Antibody mutations against a Legionella DUF1840 protein

The target is the DUF1840 domain-containing protein of Legionella spiritensis: MLIQFKSDAYENITMFGDIAIHLLKMMGQSGVVPGALKAEEIPEALASLEKSLRREYPLDNEENLPEDDDNSPPIHLSQRAFPLINMLKSAQEKNCSIIWQKQ

The starting antibody Fv, with each chain numbered sequentially: VH: EVQLVESGGGLVQPGGSLRLSCAASGFSISDYFIHWVRQAPGKGLEWVAYINAYAGVTSYADSVKGRFTISADTSKNTAYLQMNSLRAEDTAVYYCARSGLFSFLILAYWGQGTLVTVSS VL: DIQMTQSPSSLSASVGDRVTITCRASQSILDNLAWYQQKPGKAPKLLIYSADTLVSGVPSRFSGSRSGTDFTLTISSLQPEDFATYYCQQDYLLLNQPTFGQGTKVEIK

Co-folded model of the target and the binder:
């Protein structure tokens, strides 16, 4: 299953549904699809995401953590998290919402 | 073992150009943010630029924007800082540093630095 | 633009003293604050990130704390190897670019 993130402030981002739901939960969301995040909610969502990533992948051992259920090493999660972080930053700067839905 | 080795520093006249290299080992530079941080003699640390080669993003401090270009050659596992239109205030030790995997702006590993002197 | 203001800019202390260094952010950065130690002629070394999380291998006499936009690095009992310059640095992704404080030099009395 593919999930698409959309915002007027950024290009669309598509990722596998289990990775997307994982990131949404780290943002403090329920992980229900479809969903939305208002611009004023973005600073808290981004802070939650940063805190959750640092807690789950502490700096000292981030390369040695076990792969997730789809055999993805942590580097794959890092590579997908960064575009979503950029969408959050751009949407907050431009005062836009973000939505996510099945593609 | 993670290592970063800077090279390419030296003496250059104002208006000149210099390219610094940051050779990385023990990790792939495409997986992390690589930063340049400089320190003028007797002064504090100043962030200069970063690159994430996988995401295709760069960022520059206002003091260097338009004059410096950060790049990466993933086949050589090396980042570069091309410095043009150099000024006396660019005189500094230049460090490269690697981020954490999810802590993109934290500078977890540092090279030893390379000295750039801009003088007439 | 965010400013990170350290105080004091320098201090003199004896081995065994409790040392406190303060860093103030000009706006909220939440817990996104790192501390670095730098000895003369050497690269900086990361000590603490996320305001209070100690990097593995850093002695437990180092600690960090936050109160609003004020951050504190504490060395509970200063050792000879702790004489260095200390820098704070904000790493808040919403601000896009890291910013260092001006540094605090800790000298032997």
């Amino acid at each position: 299953m593919l999930i698409q993130f959309k915002s007027d402030a950024y290009e669309n981002i598509t990722m596998f549904g289990d990775i997307a739901i994982h990131l949404l939960k780290m943002m403090g969301q329920s992980g229900v699809v479809p969903g939305a995040l208002k611009a004023e909610e973005i600073p808290e969502a981004l802070a939650s995401l940063e805190k959750s990533l640092r807690r789950e992948y502490p700096l000292d051992n981030e390369e040695n953590l076990p792969e997730d259920d789809d055999n993805s090493p942590p580097i794959h999660l890092s590579q997908r998290a960064f575009p979503l972080i950029n969408m959050l930053k751009s949407a907050q700067e431009k005062n836009c919402s973000i939505i996510w839905q099945k593609q | 073992e993670v290592q970063l080795v800077e090279s390419g520093g030296g003496l250059v006249q104002p208006g000149g150009s210099l390219r610094l290299s940051c050779a990385a080992s023990g990790f792939s530079i495409s997986d992390y943010f690589i930063h340049w941080v400089r320190q003028a003699p007797g002064k504090g640390l100043e962030w200069v630029a970063y690159i994430n080669a996988y995401a295709g993003v760069t960022s520059y401090a206002d003091s260097v924007k338009g004059r410096f270009t950060i790049s990466a050659d993933t086949s050589k596992n090396t980042a570069y800082l091309q410095m043009n239109s150099l000024r006396a205030e660019d005189t500094a030790v230049y460090y490269c540093a690697r981020s954490g995997l999810f802590s993109f702006l934290i500078l977890a590993y540092w090279g030893q630095g390379t000295l750039v002197t801009v003088s007439s | 633009d965010i400013q990170m203001t350290q105080s004091p800019s320098s201090l003199s202390a004896s081995v065994g003293d409790r040392v406190t260094i303060t860093c103030r952010a000009s706006q909220s950065i939440l817990d996104n604050l790192a501390w670095y130690q730098q000895k003369p002629g050497k690269a900086p070394k990361l000590l603490i990130y996320s305001a209070d999380t100690l990097v593995s291998g850093v002695p437990s006499r180092f600690s960090g704390s936050r109160s609003g936009t004020d951050f504190t690095l504490t060395i509970s009992s200063l050792q000879p190897e702790d004489f260095a310059t200390y820098y704070c640095q904000q790493d808040y992704l919403l601000l896009n670019q890291p910013t260092f404080g001006q540094g605090t030099k800790v000298e032997i009395k």

All structures here are modeled, so every effect on binding is a prediction rather than a measurement.

1. What do light T53K and N96D do to the starting design, the first reference? Predicted affinity falls sharply. Light T53 has no stable target contact, while light N96 hydrogen-bonds to target K89. Aspartate should suit that lysine, but the variant cannot be placed reliably, leaving the loss unexplained.

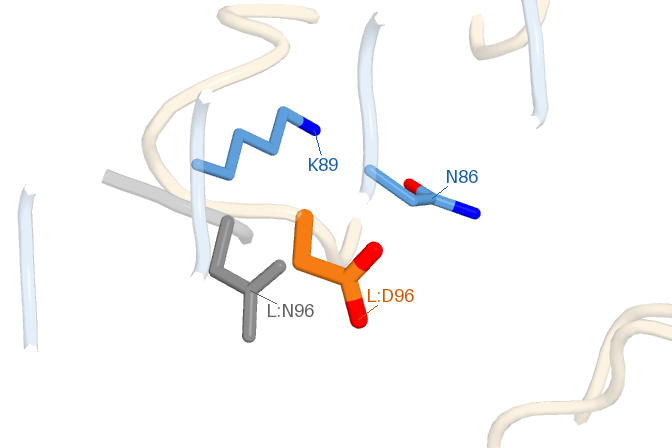
Light N96D near target N86 and K89, with the old side chain gray, the new orange and target residues blue. Throughout, dashed lines are the polar contacts of just the one model drawn; the discussion ignores those that don't recur across predictions.

2. How do heavy Y54R, heavy L101S and light V55Y fare? They bring a steep fall in predicted affinity. In the reference, heavy Y54 rests on target Q79, light V55 grazes target D60, and heavy L101 nestles among target E62, P74, I75 and S78. Serine may be too small to replace that leucine, though the variant's placement is uncertain.

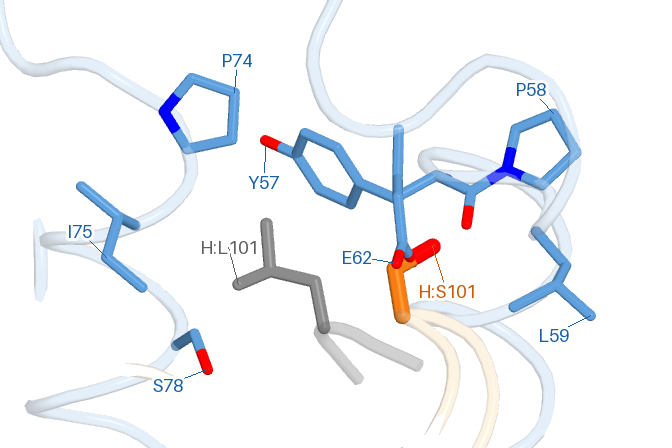
Heavy L101S, overlaid on the reference pose, near target E62, P74, I75 and S78.

3. What follows from heavy A55V and V57S? Predicted affinity holds about level, and the reference stays. Both CDR-H2 positions lie against target F82 before and after, suggesting some tolerance for different small side chains.

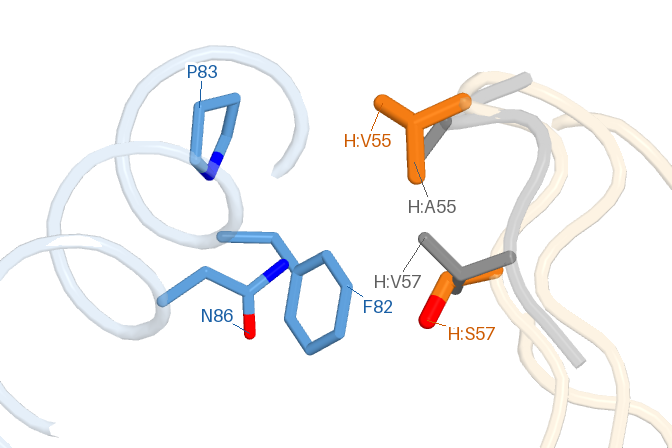
Heavy A55V and V57S beside target F82, P83 and N86.

4. What happens with heavy L101K and light S50A? Predicted affinity falls a long way, and no dependable pose emerges. Lysine brings charge to where leucine meets nonpolar target P74 and I75, while alanine removes the hydroxyl that bonds to target R54. Either could be costly.

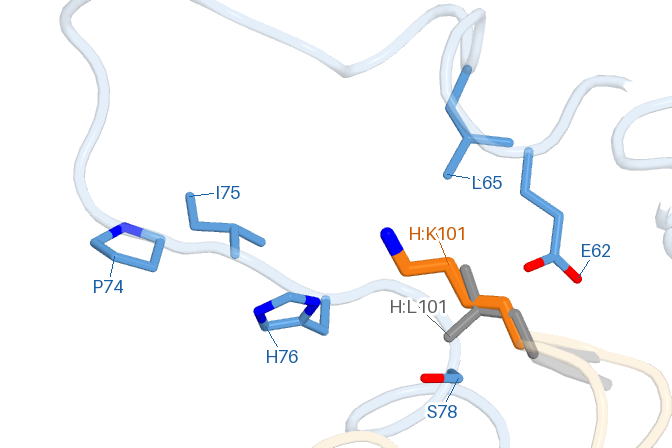
Heavy L101K near target E62, P74, I75 and S78.

5. What about heavy L101R with light S50Y? Again, predicted affinity falls sharply. The arginine still meets target E62 and S78 but gives up P74 and I75. The tyrosine leans on target R54 in place of serine's hydrogen bond, and light D91 loses its salt bridge to that residue. Lost packing and lost charge pairing may both matter.

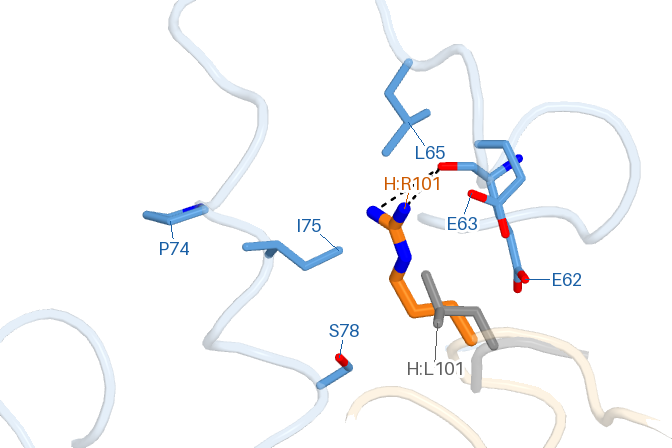
Heavy L101R with target E62, P74, I75 and S78.

6. How does the design respond to heavy G100H and F104P? Predicted affinity falls steeply, with no trustworthy pose. In the reference, heavy G100 skims target L59 and E62, and heavy F104 covers target F82 and I85. Histidine might crowd CDR-H3, while proline removes an aromatic ring and could distort the loop.

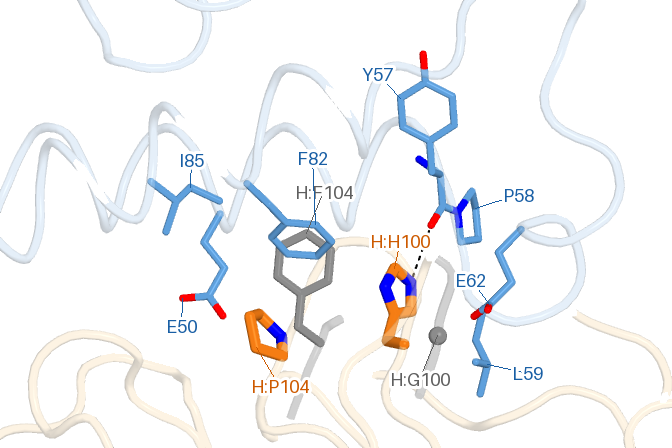
Heavy G100H and F104P near target L59, E62, F82 and I85.

7. What comes of heavy A55V, heavy L105Y and light N96D? Predicted affinity rises, and all three enter the reference. Light D96 turns a hydrogen bond to target K89 into a salt bridge, and heavy Y105 newly brushes that lysine. Heavy position 55 shifts from target F82 to P83. Light N32 and Y92 gain contact with target E50, while heavy F104 leaves target I85. The charge pair plausibly helps, but no mutation is isolated, and light N96D also features in round 1's loss.

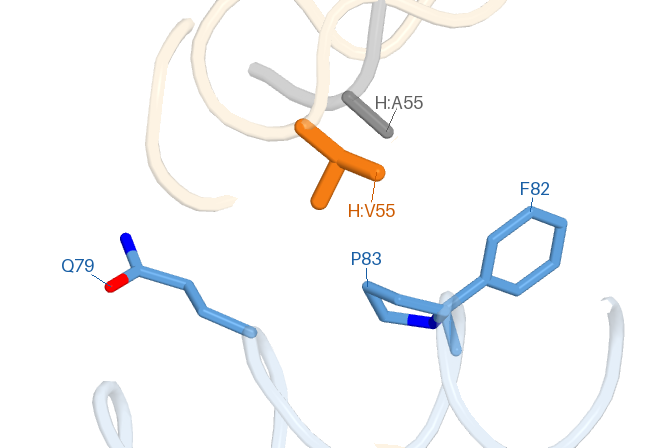
Heavy A55V beside target Q79, F82 and P83.

8. Where do heavy F33Y and S103Q lead? Predicted affinity is essentially unchanged, so neither is kept. Tyrosine preserves the ring contact with target F82. Glutamine reaches beyond serine's glancing contacts to lie against target R54 and L59 and bond to the backbone of target Y57. Losses elsewhere, including heavy F102's backbone bond to target E62, may offset this.

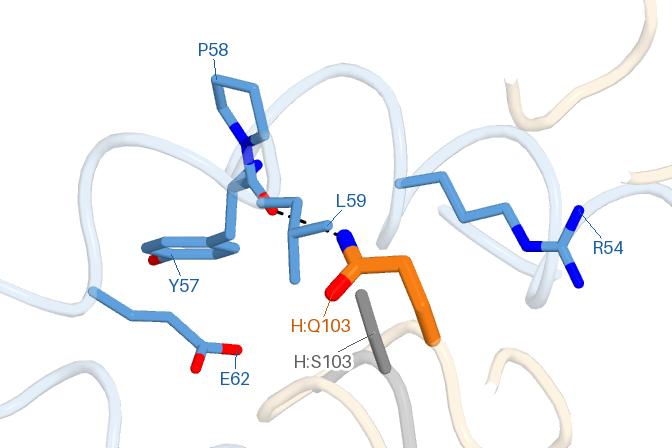
Heavy S103Q near target R54, Y57 and L59.

9. What is the effect of heavy D31S, light L54S and light L93F? Predicted affinity falls. Heavy position 31 loosens its contact with target I75, and light position 54 still only grazes target D60. Light F93 adds packing against target E50, I85 and K89, but light N32 and Y92 lose target E50, and light D96 sits near like-charged target E93. These costs may outweigh the added packing.

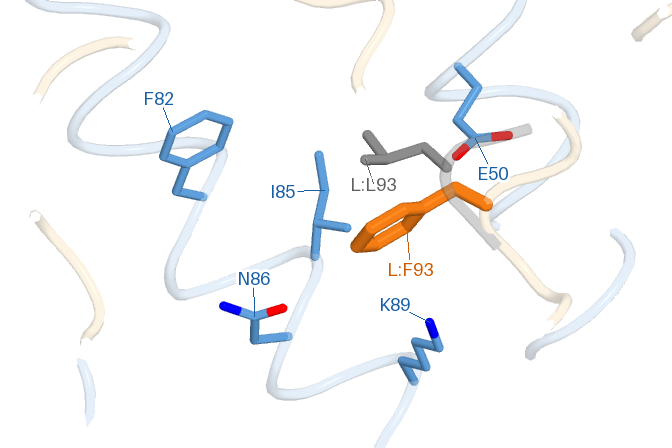
Light L93F among target E50, I85 and K89.

10. How do heavy V57S and I106V compare with the reference? Predicted affinity falls. Heavy position 57 still meets target F82, and heavy position 106 still skims target R54 and L59. The contacts do not explain the decline, and heavy V57S is part of round 3's neutral pair.

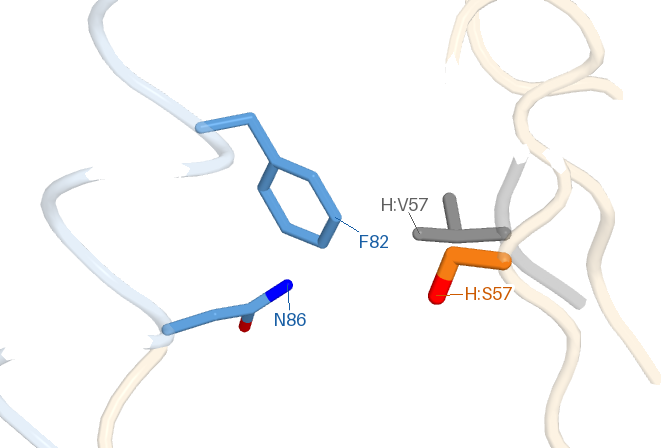
Heavy V57S beside target F82 and N86.

11. What if heavy F33Y accompanies heavy V57T? A large fall in predicted affinity results. Tyrosine stays on target F82, but threonine leaves it and only brushes target N86. Despite new packing elsewhere, light N32 and Y92 lose target E50. Since round 8 tolerates the tyrosine, the threonine or the combination seems the likelier cause.

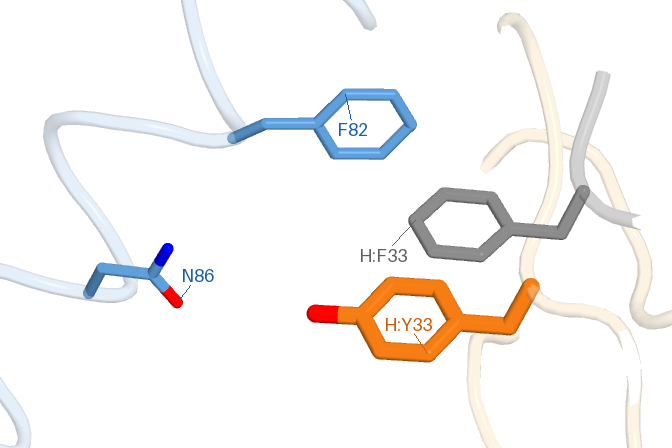
Heavy F33Y near target F82 and N86.

12. And heavy F33Y with light Y92M? Predicted affinity falls heavily, and the binding geometry is unresolved. In the reference, heavy F33 meets target F82 and light Y92 lies against target E50. Flexible methionine may replace that tyrosine poorly, but the mutations' effects cannot be separated.

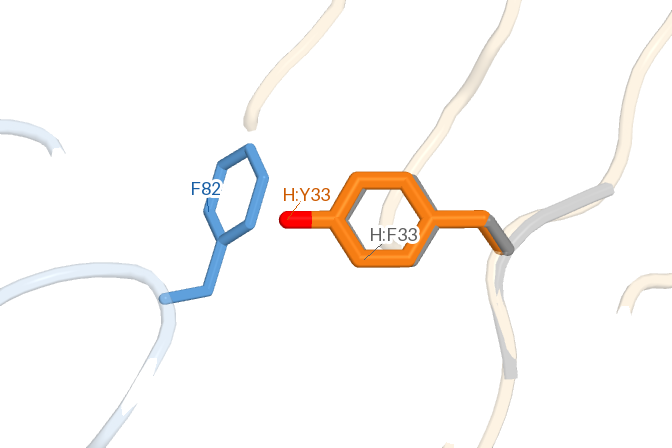
Heavy F33Y, overlaid on the reference pose, beside target F82.

13. What results from heavy S30G and F104S? Predicted affinity falls far, without a credible pose. Heavy S30 only grazes target Q79, whereas heavy F104 presses against target F82. Losing that ring is a plausible cause, consistent with round 6, though neither round isolates it.

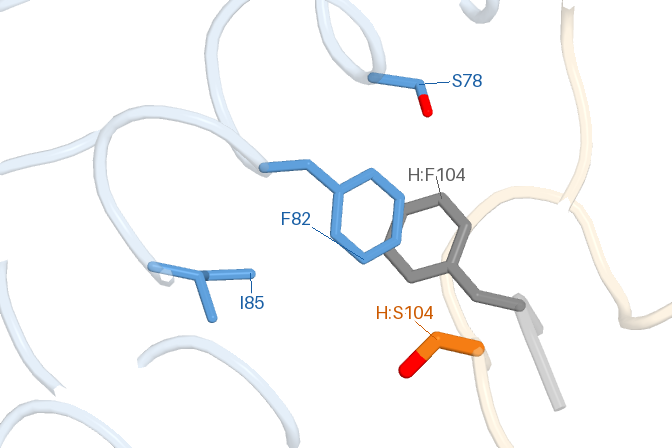
Heavy F104S near target S78, F82 and I85.

14. How do heavy R98V and light L94N turn out? Predicted affinity falls markedly, and the variant has no reliable placement. Light L94 makes a hydrophobic contact with target L46 that polar asparagine would probably weaken. Heavy R98 lacks a stable target contact in the reference but might support CDR-H3's shape.

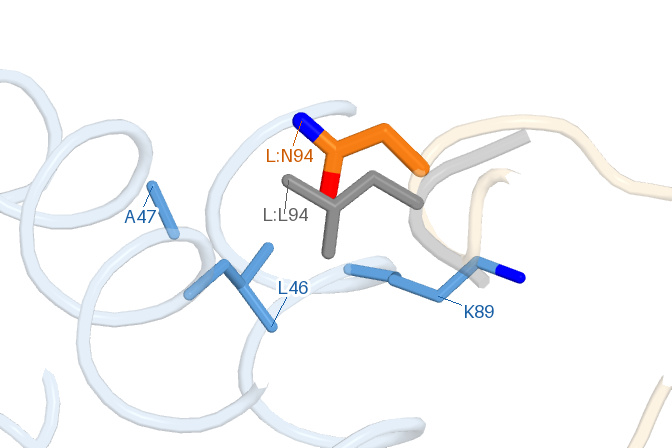
Light L94N near target L46, A47 and K89.

15. What do heavy S28T and light Y92T bring? Predicted affinity rises, and both join the reference. Light T92 hydrogen-bonds to target E50, where tyrosine only packs, and light L93 adds a backbone bond to the same glutamate. Heavy position 28 has no lasting target contact either way, so the light mutation is the likelier, though unproven, contributor.

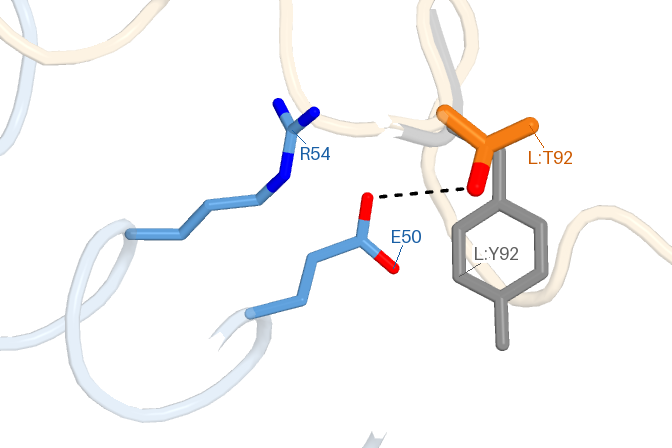
Light Y92T beside target E50 and R54.

The best design carries heavy S28T, A55V and L105Y with light Y92T and N96D, and its predicted affinity rises far above the start's, with a confidently modeled interface: VH: EVQLVESGGGLVQPGGSLRLSCAASGFTISDYFIHWVRQAPGKGLEWVAYINAYVGVTSYADSVKGRFTISADTSKNTAYLQMNSLRAEDTAVYYCARSGLFSFYILAYWGQGTLVTVSS VL: DIQMTQSPSSLSASVGDRVTITCRASQSILDNLAWYQQKPGKAPKLLIYSADTLVSGVPSRFSGSRSGTDFTLTISSLQPEDFATYYCQQDTLLLDQPTFGQGTKVEIK

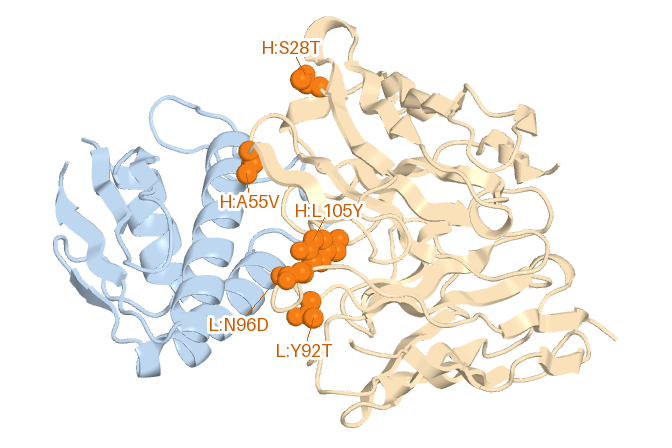
The final complex, with the target pale blue, the binder pale orange and side chains that differ from the start as orange spheres.

The predictions favor a hydrophobic CDR-H3: heavy L101 against target P74 and I75, heavy F102 among target L53, Y57 and L77, and heavy F104 on target F82. Aromatic heavy F33 and compact heavy V57 also meet target F82, while light L94 covers target L46.

Around this core, they favor acidic light D91 and D96 opposite target R54 and K89, and small hydrogen-bonding side chains, light N32 and T92, at target E50. They disfavor combinations that put polar or charged residues at heavy 101, remove the ring at heavy 104, or disrupt the contacts with target E50 and R54. Because every round combines mutations, these preferences for individual positions remain inferences.